# Mutating a minibinder against a Sporomusa thioesterase superfamily protein

The target, a thioesterase superfamily protein from uncultured Sporomusa sp.: MLEKVRLNQINDIIKSDPLLQALKVQVTALTEGSVTMSMLVESEKHTNPEGFIHNGILFRLVDLAMGGAILTTGYFVRTNSISISLVPNALQSDKVIAAGTMIAKRDSFIVAEAKIMDEKKRLFAKAQGSYLI

The starting minibinder, 92 residues long: SDDEEVRYRLIAADEDGEVVFDADVPVTGFPPDEASRIALRFLKSTYEDLKEGGNLDPDDIPSLYIRDPDSPDDDWLLLENPDETFDREFGN

Structure prediction before any mutation:
């Protein structure tokens, strides 16, 4: 019951964001403090000529995954800062998976982390973010 | 300036010596000891993800650095054994 409410809240965020809608991002799993999402990659739209996913897509996915993970615990937050490190890998499949996890909360600050990988768990990005209630 | 502003950096390279991951991770809004644990948790998790995903040779050990805020010319000090640092902090 509560998980369905959180899923609907995350889906509402996706529906209200034209970039996320264009990317057709789907939530595939969630539990308290954690969310997993997937996106089908179309090379003409989502990768550069060398086969690397556009960085802006990676940036948006990690922010959604971290914010979504926090939302599964009932907190509504705004992004304060994100540190993201990219792993220089060309895509070898047509799907990427973003996973977010809430790590810690102190006062109005929440820390979360996220990763982006393919179905073989090859890592493309790793991020940590600070969020404010 | 003191060790209350401690930051960590992880650098991992593949079997050809090419850097595949390089990050330092500031943690805002937490006291220094908790910020250190949060940062080290993130870097340990990253190391585990790189190994699981095959981005890193299983035998390669990443380089873990700590920032020395008291040294204007030397921003990063190498910690000689990242696995011992992680084990000490998280009990692995």
């Amino acid at each position: 019951m509560l998980e369905k409410v959180r899923l609907n809240q995350i889906n509402d965020i996706i529906k209200s964001d034209p970039l996320l809608q264009a990317l057709k991002v789907q939530v595939t799993a969630l539990t308290e403090g954690s969310v997993t999402m997937s996106m089908l990659v179309e090379s003409e739209k989502h990768t550069n000529p060398e086969g690397f996913i556009h960085n802006g897509i990676l940036f948006r996915l990690v922010d959604l995954a971290m914010g979504g993970a926090i939302l599964t615990t009932g907190y509504f937050v705004r992004t304060n800062s994100i540190s993201i490190s990219l792993v220089p890998n060309a895509l070898q499949s047509d799907k990427v998976i973003a996973a977010g996890t809430m790590i810690a909360k102190r006062d109005s600050f929440i820390v979360a982390e996220a990763k982006i990988m393919d179905e073989k768990k090859r890592l493309f990005a790793k991020a940590q973010g600070s969020y404010l209630i | 300036s003191d060790d209350e502003e401690v930051r960590y950096r992880l650098i991992a390279a593949d079997e050809d010596g090419e850097v595949v991951f390089d990050a330092d991770v500031p943690v805002t809004g937490f006291p220094p000891d908790e910020a250190s644990r949060i940062a080290l948790r993130f870097l340990k998790s990253t190391y585990e993800d790189l190994k699981e995903g095959g981005n890193l040779d299983p035998d390669d050990i990443p380089s873990l650095y700590i920032r020395d805020p008291d040294s204007p010319d030397d921003d990063w000090l190498l910690l000689e054994n990242p696995d011992e640092t992680f084990d000490r902090e998280f009990g692995n």

The site consists mostly of beta strands. The binder's second strand lies along target S85 and V87, and the following loop covers target A104, K105, R106 and V111. The binder's first helix runs from target I103, past E113, K126 and Q128, to K115, K121 and L123.

All structures and binding effects here come from computation rather than experiment. Each trial mutates the parent, meaning the best binder so far.

## 1. A to I at position 12

A12, in the first strand, has no steady contact with the target. The mutant is predicted to bind better and becomes the parent. I12 makes no steady contact either, though binder S45 gains a hydrogen bond to target E113. Isoleucine suits beta strands, so it may help indirectly by supporting the fold.

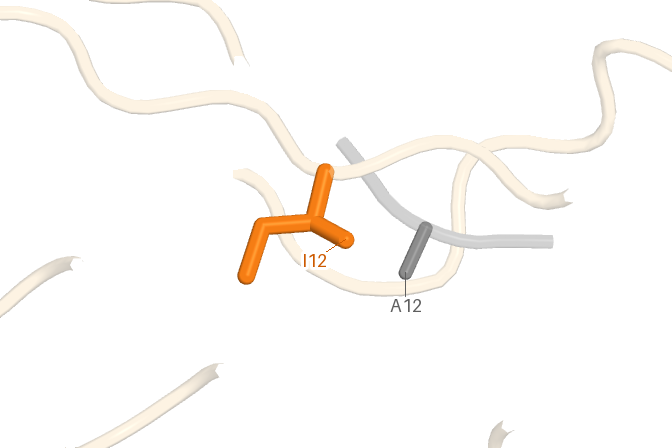
A to I at position 12, old side chain gray and new orange, with target residues (blue in other close-ups) too distant to draw. Each close-up shows one of several predicted models, with close polar atoms joined by dashes; the discussion ignores those that don't recur across predictions.

## 2. P to E at position 26

P26, in the second strand, only grazes target S81, S83 and Q128. Predicted binding is about the same with glutamate, so proline stays. E26 hydrogen-bonds to target S81, which may merely replace bonds both groups would make with water.

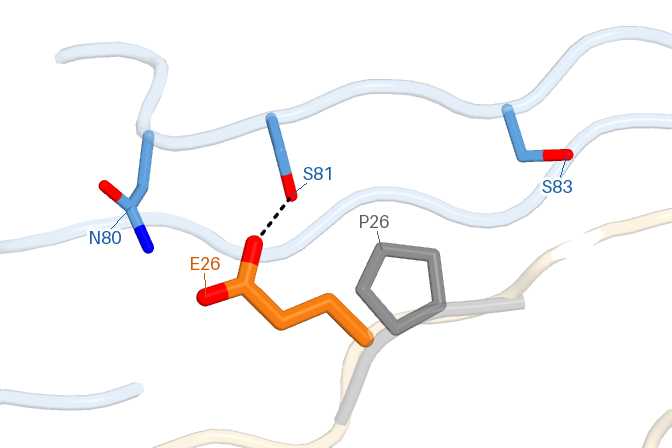
P to E at position 26, with target N80, S81 and S83.

## 3. A to Q at position 23, V to L at 25, I to V at 38

In the second strand, A23 brushes target S83 and S85, and V25 rests on target Q128. In the first helix, I38 contacts target A104. The modelled interaction hardly changes, and the parent stays.

Q23 hydrogen-bonds to target S83 and S85, L25 keeps valine's partner, and V38 meets target V111. Binder D22 and G29 lose their backbone hydrogen bonds to target S85 and R106, possibly cancelling the gains.

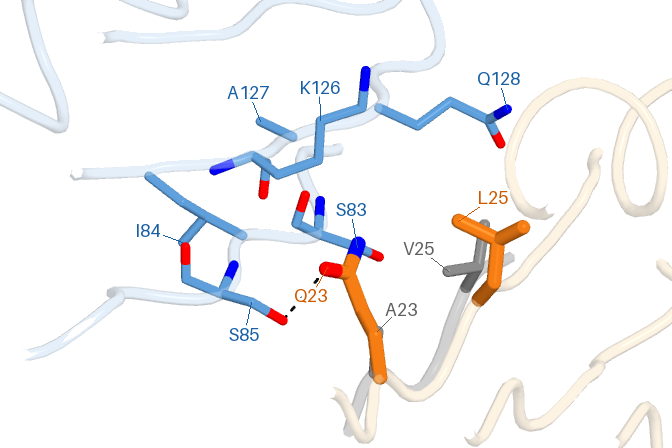
A to Q at position 23 and V to L at 25, with target S83, I84, S85 and Q128.

## 4. D to T at position 3, T to I at 28, S to D at 45

Loop residues D3 and T28 both touch target F109, the former only faintly. S45, in the helix, hydrogen-bonds to target E113 and K126. This set is predicted to bind about as well as the parent and is dropped.

T3 and I28 both lie against target F109, but D45 loses serine's hydrogen bonds and puts a negative charge beside target E113. Added packing and repulsion may offset each other.

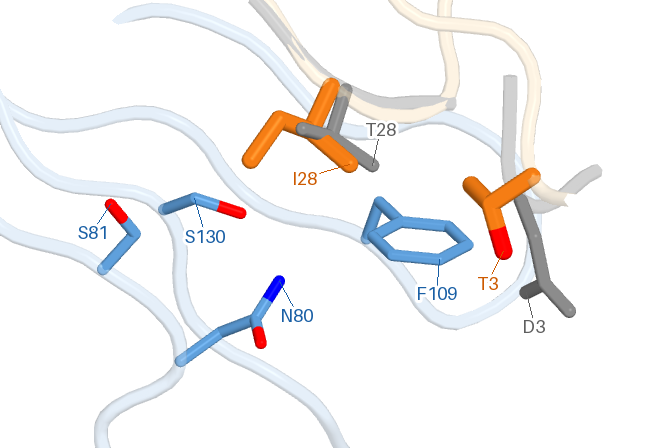
T to I at position 28 and D to T at 3, with target F109 and S130.

## 5. F to M at position 42

F42 projects from the helix onto target E113, K126, A127 and Q128. Methionine leaves predicted binding essentially unchanged and is not kept. It settles against target V111 and Q128, suggesting that a flexible hydrophobic chain can stand in for the ring.

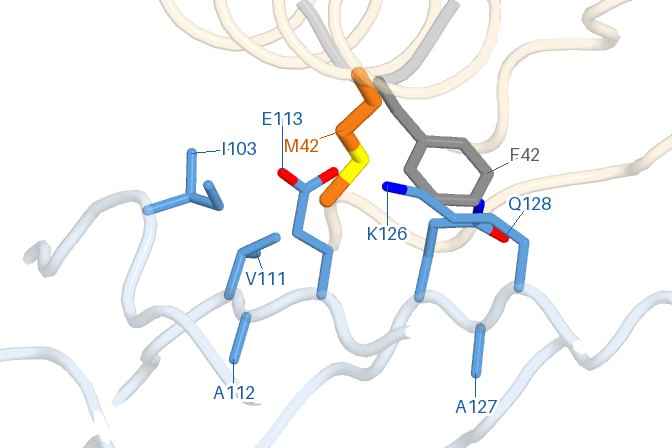
F to M at position 42, with target V111, E113, K126, A127 and Q128.

## 6. D to S at position 2

In the parent, loop residue D2 forms a salt bridge with target R106 but also sits near the negatively charged target D107. The modelled interaction holds steady, and D2 stays. Serine makes only slight contact with target R106, so it probably gives up an attraction and a repulsion together.

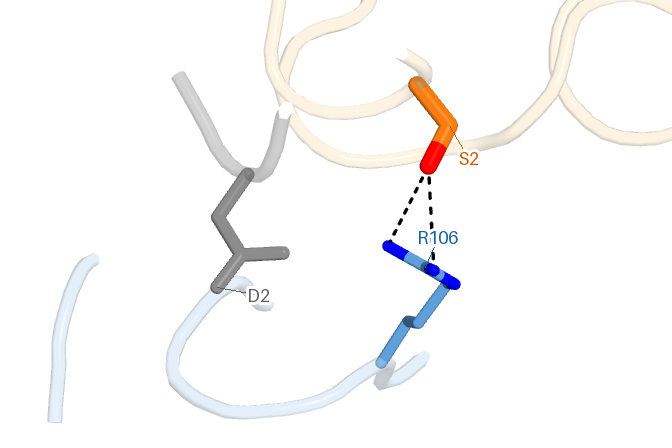
D to S at position 2 beside target R106, with the old binder overlaid on the new pose.

## 7. V to F at position 25

V25 sits against target Q128. Phenylalanine is predicted to bind about equally well, so valine remains. The ring meets that same glutamine, which gains a hydrogen bond to the backbone of binder P26. As with leucine, the extra bulk finds no new partner.

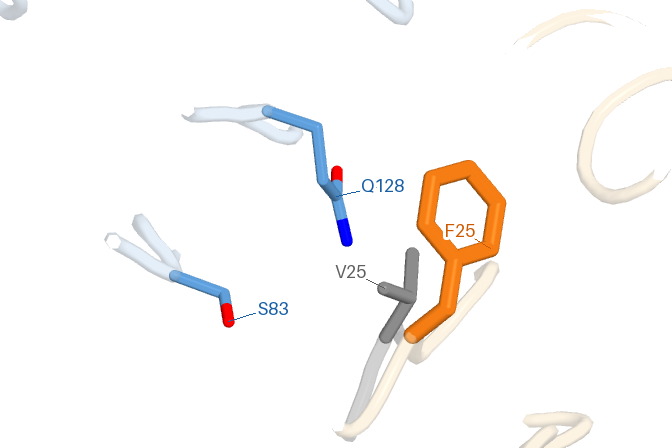
V to F at position 25, with target S83 and Q128.

## 8. F to M at position 30

Loop residue F30 covers target A104, K105, R106 and V111. There is no real change in predicted binding, and the parent stands. M30 keeps those partners and adds target F109, while binder G29 loses its backbone bond to target R106. This patch apparently accepts a nonaromatic hydrophobic chain too.

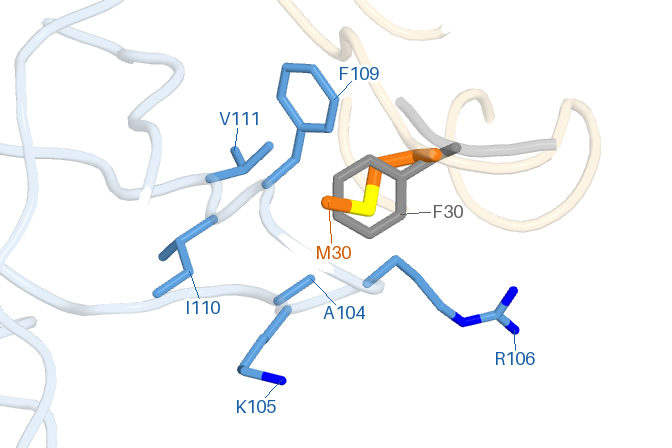
F to M at position 30, with target A104, K105, R106, F109 and V111.

## 9. F to Y at position 30

This mutation adds a hydroxyl to the ring on that same patch. The modelled interaction is about as strong as before, and tyrosine is not adopted. Y30 keeps the packing and hydrogen-bonds to the target backbone at A104, K105, R106 and F109. The cost of stripping water from the hydroxyl may consume that gain.

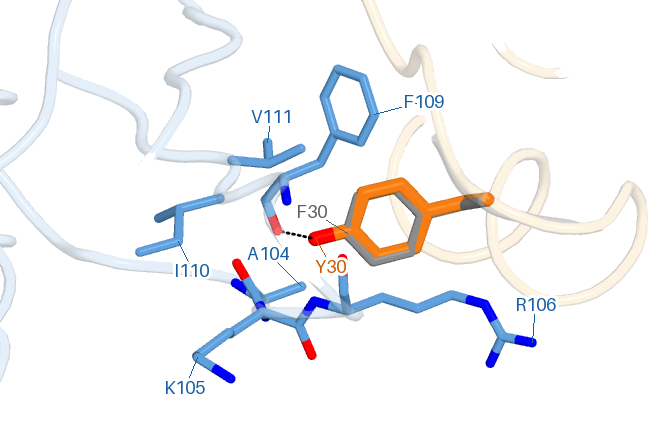
F to Y at position 30, with target A104, K105, R106, F109 and V111.

## 10. D to E at position 49

D49, in the helix, forms salt bridges with target K115 and K126 and touches target L123. Predicted binding stays level, so aspartate is retained. E49 bridges both lysines as well, which suggests that charge matters more here than length.

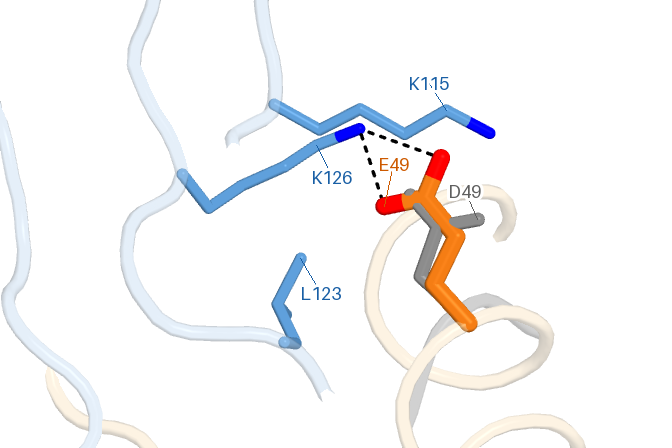
D to E at position 49, with target K115, L123 and K126.

## 11. D to Y at position 24

D24, in the second strand, hydrogen-bonds through its backbone to target S83. The swap makes little difference to the modelled interaction and is not carried forward. Y24 keeps the bond, as one might expect for a contact that does not use the side chain.

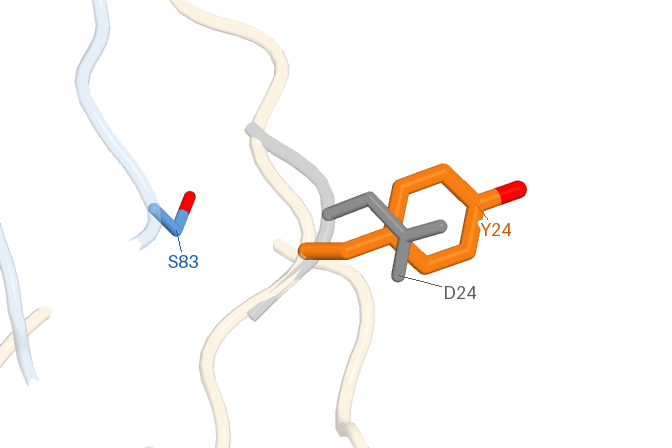
D to Y at position 24, with target S83.

## 12. F to W at position 30, E to D at 34, D to A at 59

F30 lies on target A104, K105, R106 and V111. E34, in the helix, grazes target R106, and loop residue D59 has no steady partner. The modelled interaction gets stronger, and all three mutations enter the parent.

W30 covers the same residues, while D34 and A59 make no steady target contact. Binder F21 and N55 gain packing against target V87, and N55 against target L123. The broader tryptophan ring is a plausible contributor, but no variant separates the three mutations.

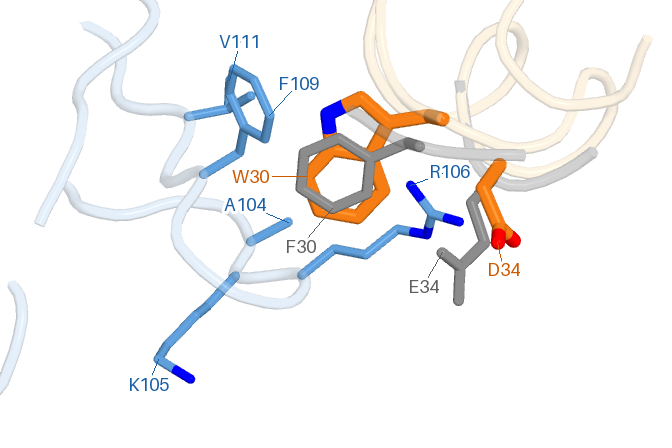
F to W at position 30 and E to D at 34, with target A104, K105, R106 and V111.

## 13. V to E at position 25, D to G at 49, N to S at 55

V25 now only brushes target Q128, and D49 pairs with target K115 and K126. Loop residue N55 rests on target V87 and L123, hydrogen-bonding to the latter's backbone. The mutant is predicted to bind far worse and is discarded.

E25 hydrogen-bonds to target Q128, but G49 loses the salt bridges and S55 retains only glancing contacts. Those losses are the likely cause, and glycine may also loosen the helix, though each mutation's share is unknown.

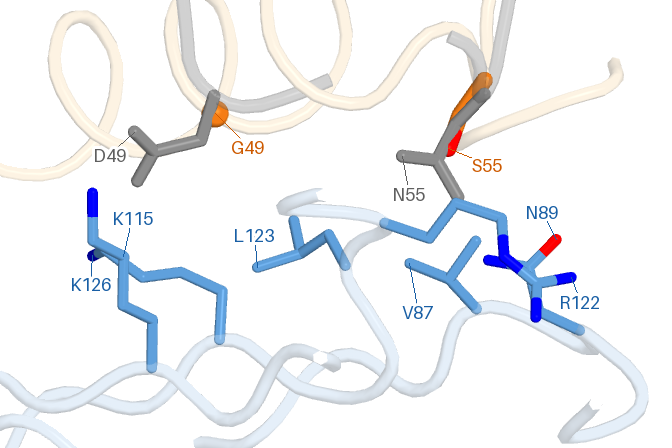
N to S at position 55 and D to G at 49, with target V87, K115, L123 and K126.

## 14. G to S at position 53

G53, near the end of the helix, lightly touches target K121 and R122. With serine the modelled interaction gets weaker, so glycine stays. S53 presses against target R122 and L123, while binder N55 loses its packing on that leucine. Even a small side chain may crowd this corner or alter the turn out of the helix.

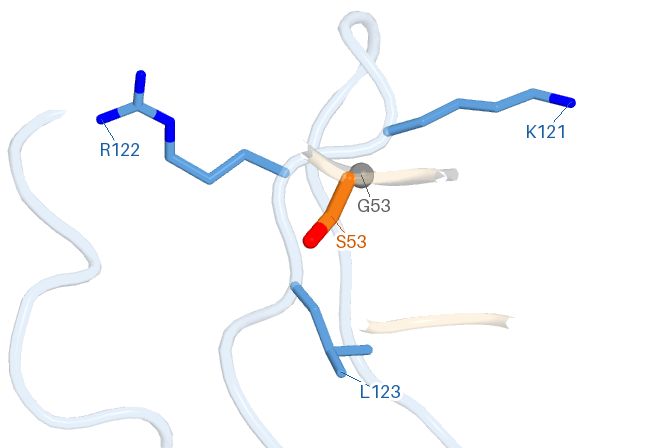
G to S at position 53, with target K121, R122 and L123.

## 15. D to T at position 3, F to M at 42, T to I at 46

D3 has no steady contact in this parent. F42 spans target E113 and K126 through Q128, and its helix neighbour T46 leans on target K126. The combination is predicted to bind worse and is dropped.

T3 reaches target F109, M42 shifts toward target V111, and I46 still meets target K126. Farther along, binder L50 and N55 lose target V87, and the hydrogen bond from N55 to target L123 disappears. T3 and M42 appeared in neutral trials, which casts suspicion on I46, but those trials had a different parent and the mutations may interact.

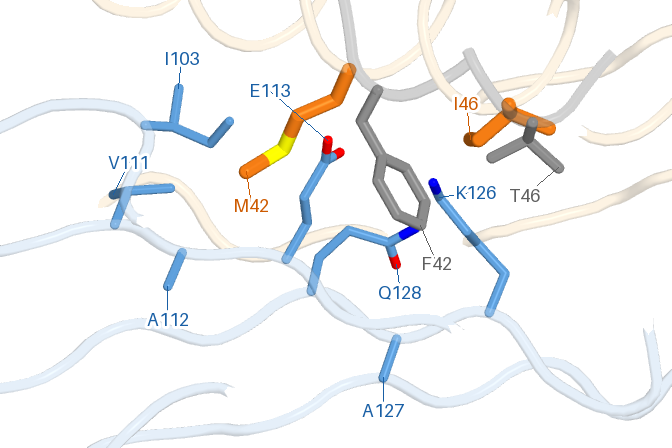
F to M at position 42 and T to I at 46, with target V111, E113, K126 and Q128.

## 16. W to I at position 30, F to H at 42, T to W at 46

W30 covers the patch around target A104 and R106, while F42 and T46 both contact target K126. The modelled interaction gets far weaker, and the parent is kept. The mutant cannot be placed reliably on the target, so its contacts offer no explanation. Shrinking one hydrophobic side chain, making another more polar and adding bulk at position 46 could together spoil the fit.

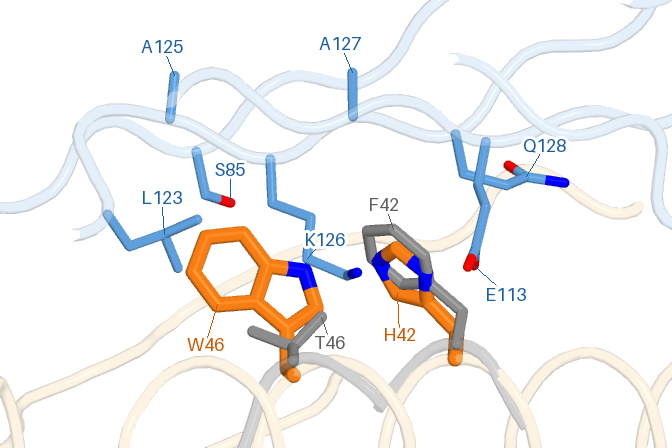
F to H at position 42 and T to W at 46, with target E113, L123, K126 and Q128.

## The final design and what the target wants

The best design comes from trial 12: SDDEEVRYRLIIADEDGEVVFDADVPVTGWPPDDASRIALRFLKSTYEDLKEGGNLDPADIPSLYIRDPDSPDDDWLLLENPDETFDREFGN

It carries A to I at position 12, F to W at 30, E to D at 34 and D to A at 59. It is predicted to bind far better than the starting design, with a confidently modelled interface.

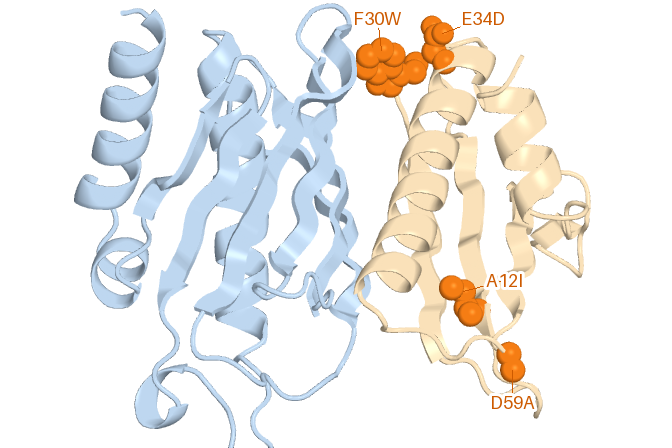
The final complex, target pale blue and binder pale orange, with side chains that differ from the start as orange spheres.

The predictions favor a large hydrophobic side chain at binder position 30, over target A104, K105, R106 and V111. Phenylalanine, methionine and tyrosine perform alike, and the best design has tryptophan. Position 42, against target Q128, suits phenylalanine and tolerates methionine as a lone mutation. Away from the interface, isoleucine is favored over alanine at position 12.

They also favor an acid at position 49 for target K115 and K126, glycine at 53, and asparagine at 55 against target V87 and L123. The best design keeps small polar S45 and T46 beside target K126, E52 paired with target K121, and F21 on target S85 and V87.

Extra bulk or hydrogen bonds at binder positions 23 to 26 bring no evident predicted gain. The changes to avoid are serine at 53 and the joint loss of the contacts at 49 and 55. Larger residues at 46 also look risky, although they appear only alongside other mutations.